Binder swaps along a strand edge of a Paracoccus head-tail joining protein

An arginine rises from the sheet of the head-tail joining protein of Paracoccus, offering a partner both a charged tip and a long, greasy stem. Near it lie a hydrophobic patch and an exposed strand edge. A 72-residue minibinder was varied against this site. All structures and outcomes here were computed, and none was confirmed by experiment.

Target sequence: MKVPRLTMTLTLETQLREPDRMGGYRMVWRDEGRLGAEMRSGAGGERFAEVGMESVVSWRISVRSAPSGDPRRPRPGQRFRMGEGRRARRFRIEAVSESDPAGRWLICVAKEEMQA

Starting binder: FYKNLYLPYKGKLLPVRVNNPEDMSEETKRILAEAIVEDISENLGIKDKKLQKEMVKTLMQLFSDAIEEHKQ

A model of the two together, with the target as the first chain:
């Protein structure tokens, strides 16, 4: 049985639209909490080596599952943040799957955003 | 939305549950499919790399079908 090695700590964030009291909206990110994670570069196979020139890096990120409705259960449209401040790296979640029959792990595919 | 997908394998249908938005890039489909097939292969002892690649292609098509179904 293979278990992800959750050696990274990531912060899960949700993008929200908040009213600005002037009839408009502003976009903000809400911190949902920290998760242990395993991260692997999503670059695959020999015939895809040239794709890396596009400057977009896809990541496979495995985390411990959480109950439905838990704010720390990752969903598409959220992002992970690694680190703090100006040097923080951010990864927009595109898809999430349950990875095992017991439902203990989630696989997230995320794209790294350039310059946070 | 979560979708229950069923990947054929030796006369069985293997359940895969995916939360994917309205649209996944081909790269995202491939990465996710490869990760899922890797986990399935570990759990079932599948060592045949050609079969694993076929399963990835099938699962990517299942993702595409599910996305198209959702748009309707």
């Amino acid at each position: 049985m293979k278990v992800p090695r959750l050696t990274m700590t990531l912060t899960l964030e949700t993008q929200l639209r908040e009213p600005d009291r002037m009839g408009g909206y502003r976009m903000v990110w809400r911190d949902e909490g920290r998760l242990g994670a395993e991260m692997r570069s999503g670059a695959g196979g020999e015939r895809f080596a040239e794709v890396g020139m596009e400057s977009v890096v896809s990541w496979r990120i495995s985390v411990r599952s959480a109950p439905s409705g838990d704010p720390r259960r990752p969903r598409p449209g959220q992002r992970f943040r690694m680190g703090e401040g100006r040097r923080a790296r951010r990864f927009r979640i595109e898809a999430v799957s349950e990875s095992d029959p017991a439902g203990r792990w989630l696989i997230c595919v995320a794209k790294e955003e350039m310059q946070a | 939305f979560y979708k229950n997908l069923y990947l054929p394998y030796k006369g069985k249908l293997l359940p895969v549950r995916v939360n994917n938005p309205e649209d996944m890039s081909e790269e995202t489909k491939r990465i996710l499919a490869e990760a899922i097939v890797e986990d399935i292969s570990e759990n079932l002892g599948i060592k045949d790399k050609k079969l694993q690649k076929e399963m990835v292609k099938t699962l990517m098509q299942l993702f595409s079908d599910a996305i198209e179904e959702h748009k309707q």

That arginine was the target's R60. The binder's first helix crossed it and the neighbouring I107 and V109, while the binder's second strand paired with the target backbone at V96 and E98. Each candidate was made from the running best and compared with it. Below, swapped residues belong to the binder, and the residues they touch belong to the target.

The first candidate, I36V, shortened a helix residue that rested on S97. Predicted binding was essentially unchanged, and the starting design stayed. Valine only grazed S97 and I107, suggesting that the missing methyl group mattered little here.

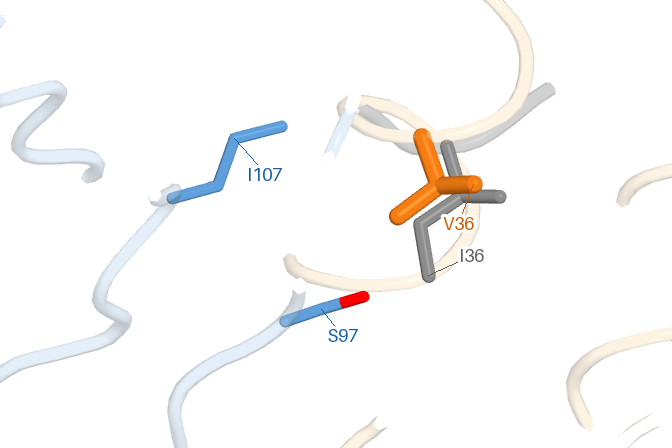
I36V beside target S97 and I107, with the old side chain gray, the new one orange and target residues blue. These views use one predicted model apiece and draw its polar contacts as dashes; the discussion ignores those that don't recur across predictions.

R17Y replaced a strand arginine that paired backbones with E98 and formed a salt bridge to it, while lying near the like-charged R73. The swap was predicted to diminish binding. The pose shifted, with Y17 meeting P76 and taking over the V96 backbone pairing from binder N19. Arginine may have helped hold the strands in register.

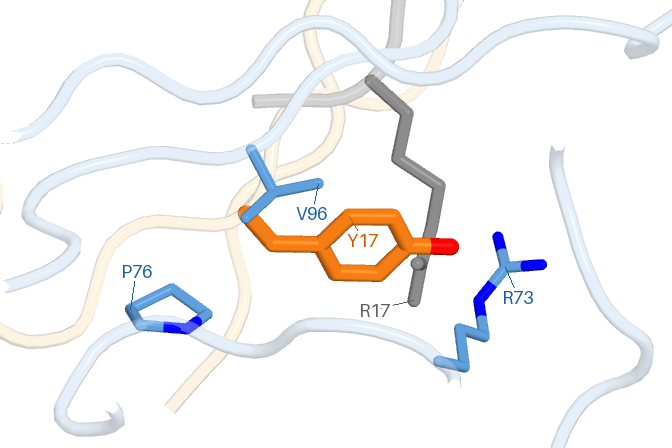
R17Y with target R73, P76 and V96, the old binder laid onto the new pose.

N20Q/E27S/R30A altered a hydrogen bond from E27 to S58, plus faint contacts from N20 to P76 and A95 and from R30 to G42 and G44. Predicted binding stayed about level, and the set was not kept. Q20 and S27 made only glancing contacts and A30 no steady one, so the S58 bond seemed dispensable.

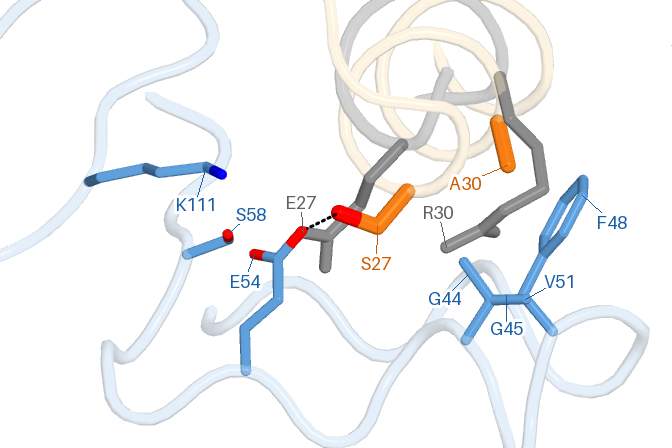
E27S and R30A near target G44, S58 and K111.

N43Y enlarged a helix residue that brushed P101. The result was a predicted loss. The ring settled against the proline, but binder Y2 lost its hydrogen bond to R73 and binder R17 its salt bridge to E98, perhaps outweighing the new packing.

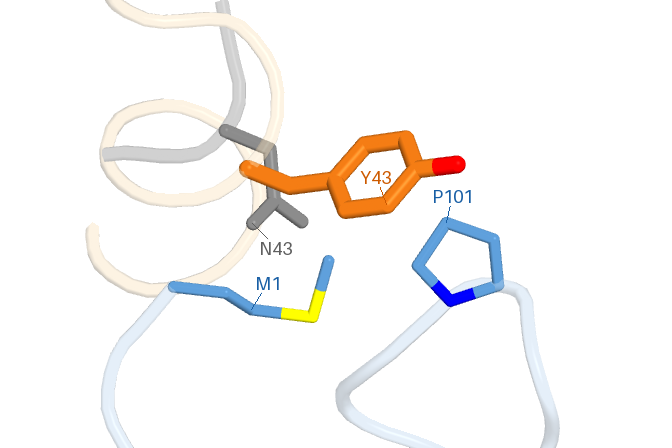
N43Y with target M1 and P101.

E38L removed a helix carboxylate that bridged R40 and R60. Predicted binding was weaker. Leucine scarcely reached R60, and a hydrocarbon probably could not replace the charge pairing on this basic patch.

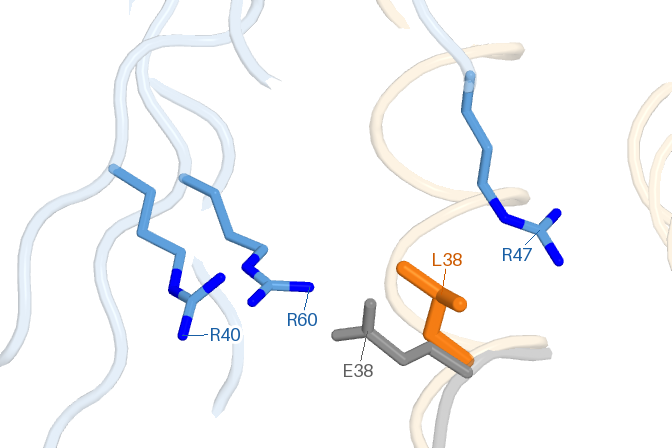
E38L with target R40, R47 and R60.

In S25Y/R30Q/D39E, loop residue S25 had skimmed K111, R30 had skimmed G42 and G44, and D39 had bridged R60 and leaned on S99. Predicted binding was reduced. Y25 lay against K111, Q30 found no steady partner, and E39 kept S99 but lost the salt bridge. The cost could not be assigned to one swap.

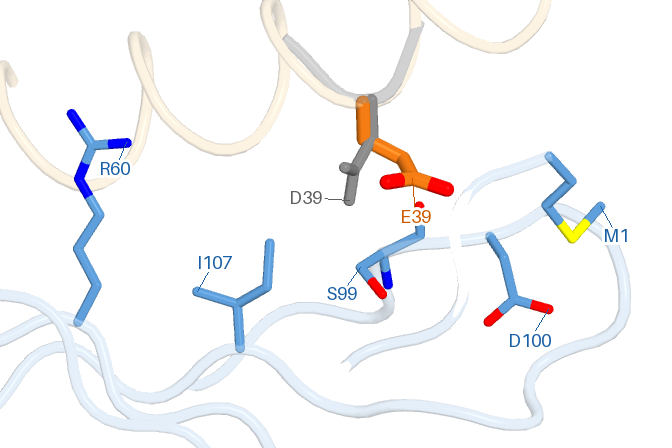
D39E with target R60, S99 and D100.

V16T/N20Q/E27K changed strand residues lightly touching S97 (V16) and P76 and A95 (N20), along with the E27 bond to S58. This was predicted to diminish binding. T16 and Q20 remained marginal, and K27 bonded to the V56 backbone instead. Since serine had been tolerated at 27, a positive charge near the target's K111 was one possible cause.

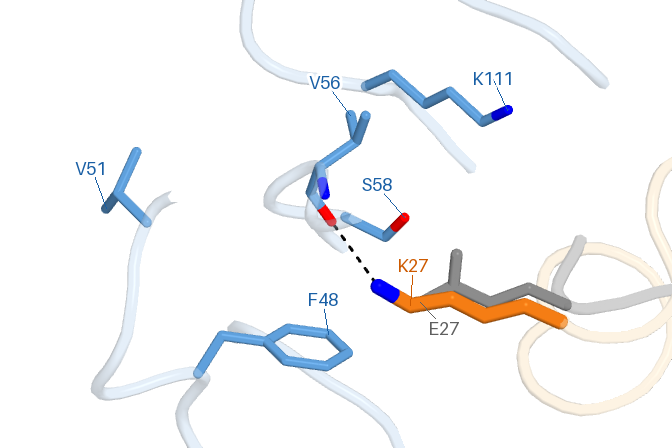
E27K with target V56, S58 and K111.

P21D/D39E/E42Y replaced a loop proline resting on P76, the aspartate engaging R60 and S99, and a helix glutamate lying against K2. Predicted binding was stronger, and this became the running best. D21 paired backbones with E94, while Y42 packed against M1 and K2 and hydrogen-bonded to the M1 backbone. E39 merely grazed M1 and D100. Proline has no backbone NH, so its removal may have extended the strand pairing, though the ring at 42 could equally have contributed.

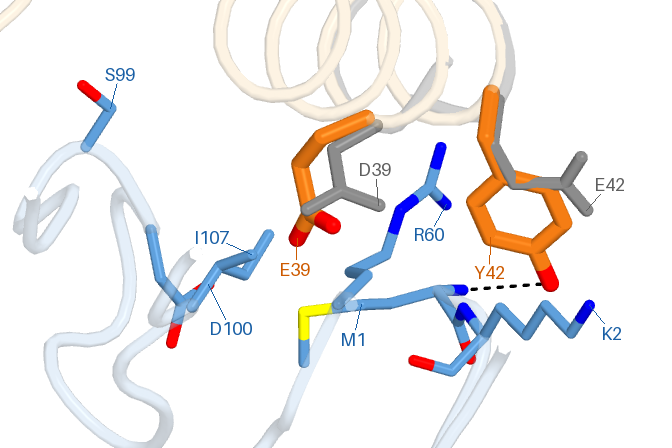
D39E and E42Y with target M1, K2, R60 and D100.

N19V/L32E/Y42A altered N19, which touched P76 and paired with V96, L32, which covered S97 and V109, and the tyrosine on M1 and K2. A large predicted loss followed, with no reliable placement of the binder. A carboxylate on the hydrophobic face was a plausible cause, as was losing the ring.

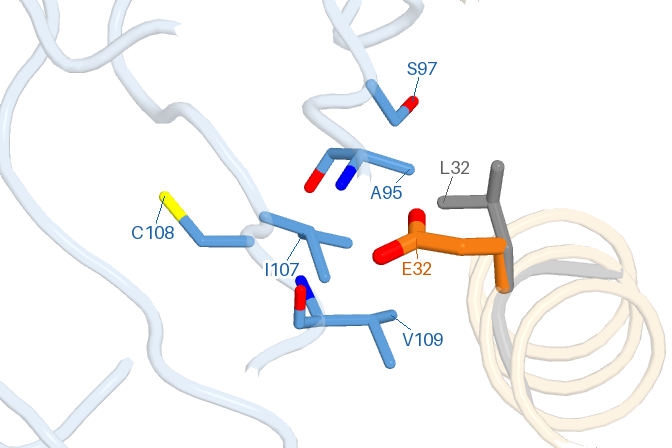
L32E laid onto the earlier pose, with target S97, I107 and V109.

N19E alone changed the residue meeting P76 and V96. Predicted binding hardly moved, and the swap was set aside. Glutamate kept both contacts and added a salt bridge to R75, whose value may have been offset by the cost of shedding water.

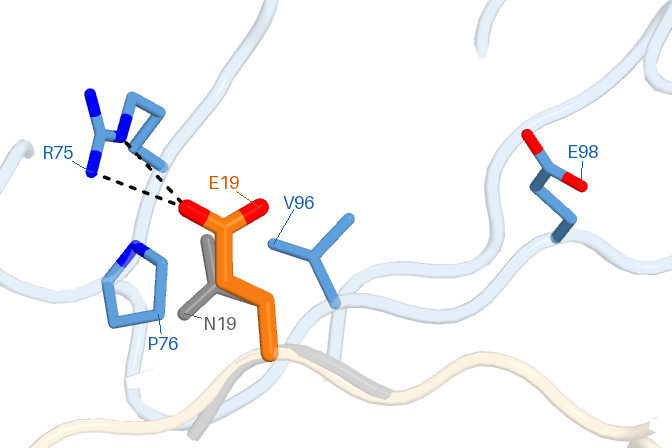
N19E with target R75, P76 and V96.

N19R/S25N/L32E changed that same asparagine, the serine now hydrogen-bonded to E94 and K111, and the leucine over S97 and V109. Predicted binding was far weaker, and the model could not settle on a pose. The recurrence of L32E cast suspicion on it, although R19 might also have been repelled by the target's R75.

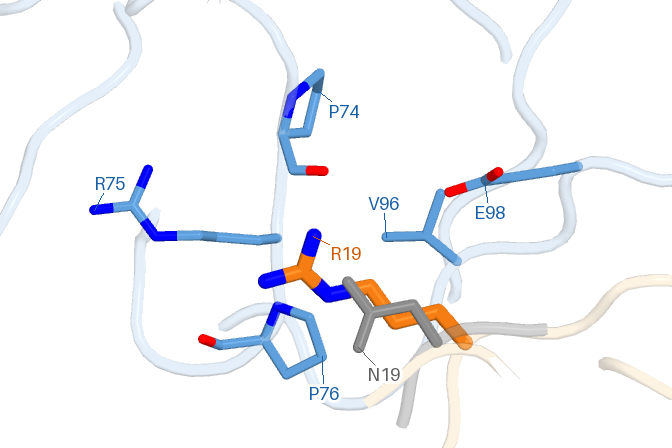
N19R laid onto the earlier pose, with target R75, P76 and V96.

D21P/A35L/N43G affected the backbone pairing of D21 with E94, the fit of A35 against R60 and I107, and the light touch of N43 on M1 and P101. It was predicted to diminish binding sharply, and the placement was uncertain. Leucine may have been too large for the space at 35, while proline would remove a backbone donor and glycine could loosen the helix.

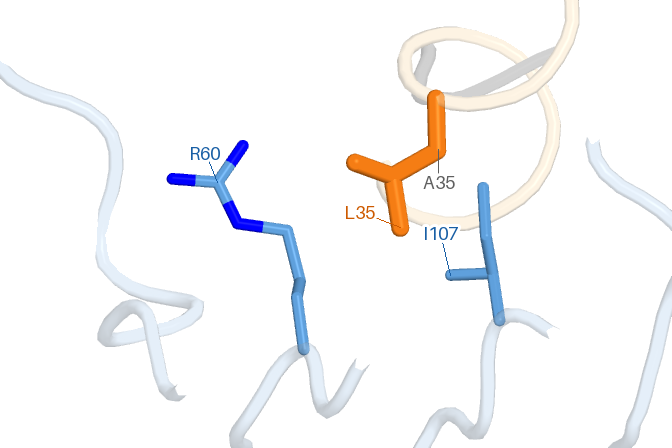
A35L with target R60 and I107.

Y2D/A35V/Y42E changed Y2, which brushed R73 and E98, A35 against R60 and I107, and Y42 on M1 and K2. Predicted binding was greatly reduced. V35 retained the alanine's partners, but D2 had no steady contact and E42 kept only K2. The lost aromatic rings therefore seemed the likelier cause.

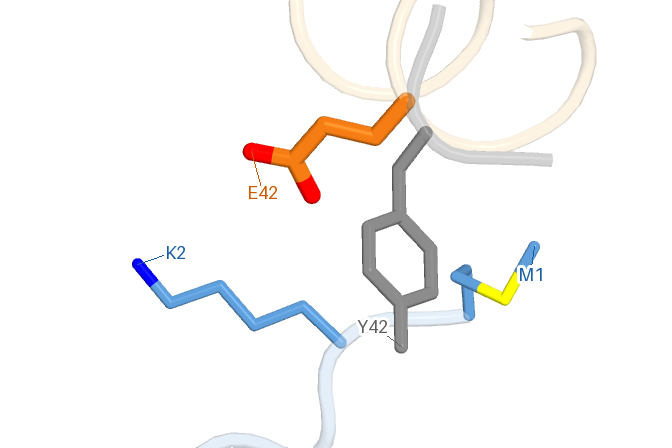
Y42E with target M1 and K2.

D21Y/M24K/T28Q replaced residues around E94: D21 paired with its backbone, M24 grazed it and A95, and T28 hydrogen-bonded to it while packing against V109. This brought a predicted loss. In a different pose, K24 bridged E94, but Y21 and Q28 had no lasting contacts. The compact threonine may have suited this spot better.

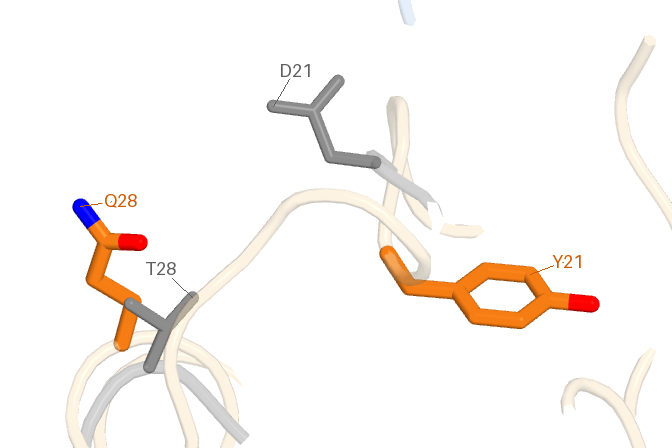
T28Q and D21Y, with the old binder laid onto the new pose and no target residue close enough to draw.

T28W/E34W/E38Q changed the threonine on E94 and V109, a glutamate skimming A43, and the glutamate bridging R40 and R60. Predicted binding was much weaker. The binder repositioned, with W28 on V56 and E94, W34 on F48, and Q38 hydrogen-bonded to R60. Added bulk and lost charge may both have dislodged the helix.

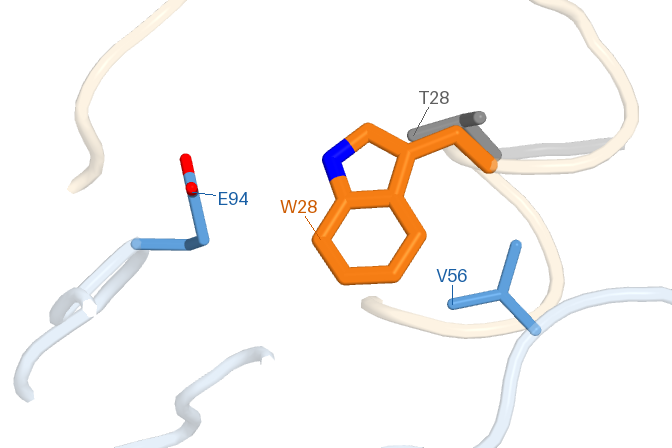
T28W with target V56 and E94, the old binder laid onto the new pose.

D21L by itself replaced the loop residue paired with E94. Predicted binding was reduced. Leucine lay against P76, but the pairing vanished, as did the packing of binder T28 on E94. Because leucine also has a backbone NH, the aspartate side chain itself probably helped, perhaps by shaping the loop.

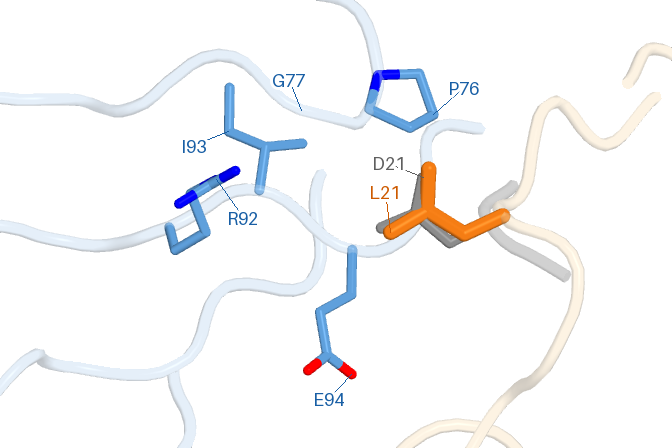
D21L with target P76, R92 and E94.

N19E/A35V/E39N changed the asparagine on P76 and V96, the alanine on R60 and I107, and the glutamate grazing M1 and D100. The set was predicted to boost binding and became the running best. E19 added packing against R75, V35 kept the same partners, N39 settled on M1, and binder I31 reached R60. As N19E alone had been neutral, fuller packing at 35 or removal of a charge near the target's D100 probably contributed.

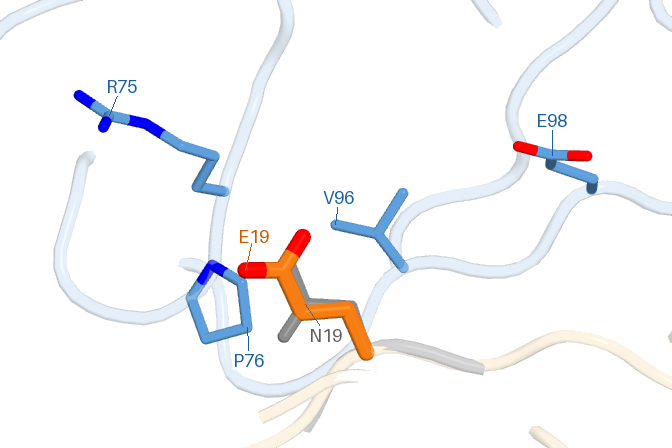
N19E with target R75, P76, V96 and E98.

V18Q/E19V/I31W altered V18, which lightly met V96 and S97, E19, which met R75, P76 and V96, and I31, seated on G42, R60 and V109. The predicted loss was large, and no dependable pose emerged. Tryptophan may not have fitted beneath the helix, though the strand swaps could also have been responsible.

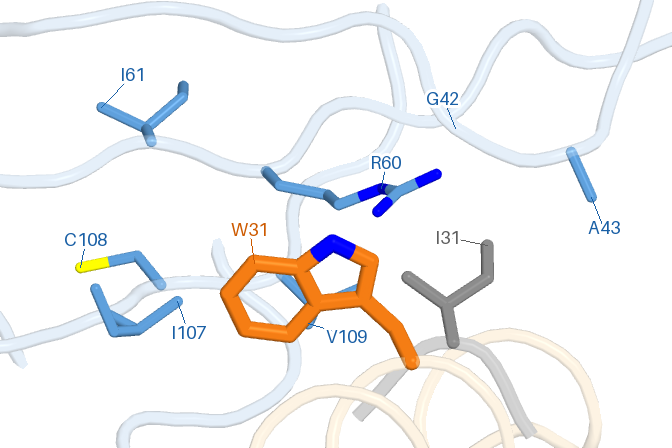
I31W laid onto the earlier pose, with target G42, R60 and V109.

I36V was then tried in this newer background, where isoleucine still rested on S97. Predicted binding improved, and the swap was kept. Valine again only grazed S97, but binder V18 now packed against S97, binder L32 reached A95, and binder E34 bridged R60. The smaller residue may have let its neighbours settle, a benefit apparently dependent on the intervening swaps.

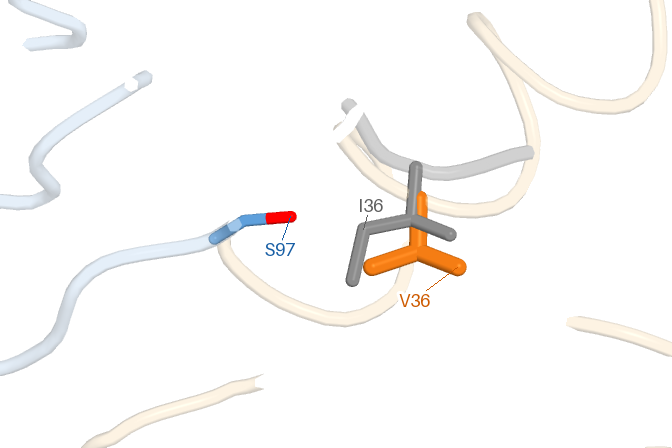
I36V with target S97.

That candidate was the overall best, carrying N19E/P21D/A35V/I36V/D39N/E42Y relative to the start. Its interface was modelled with confidence, and its predicted binding was far stronger than the starting design's.

Final binder: FYKNLYLPYKGKLLPVRVENDEDMSEETKRILAEVVVENISYNLGIKDKKLQKEMVKTLMQLFSDAIEEHKQ

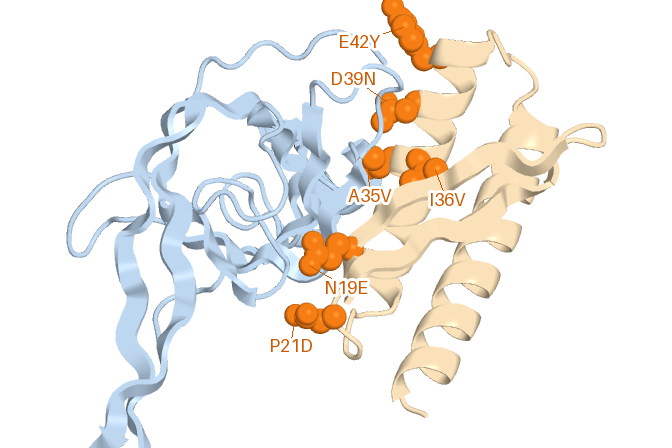
The final complex, with the target pale blue, the binder pale orange and side chains that differ from the start as orange spheres.

The predictions favor a binder that pairs a strand with the target's V96 and E98 and lays a helix over its hydrophobic patch. On the strand, they favor arginine at binder position 17 for target E98 and accept glutamate at 19 near target R75, with aspartate preferred to leucine at 21 in the following loop. On the helix, they favor compact threonine at 28 for target E94, aliphatic residues at 31, 32 and 35 over target V109, I107 and the stem of R60, and valine at 36 in this setting. An acid at binder position 38 suits the target's R40 and R60, while asparagine at 39 and tyrosine at 42 suit its N-terminus.

Single swaps argue against tyrosine at binder positions 17 and 43 and leucine at 21 and 38. Less certainly, because these came in combinations, the predictions disfavor charge at 32, bulky side chains at 28, 31 and 35, and loss of the ring at 42.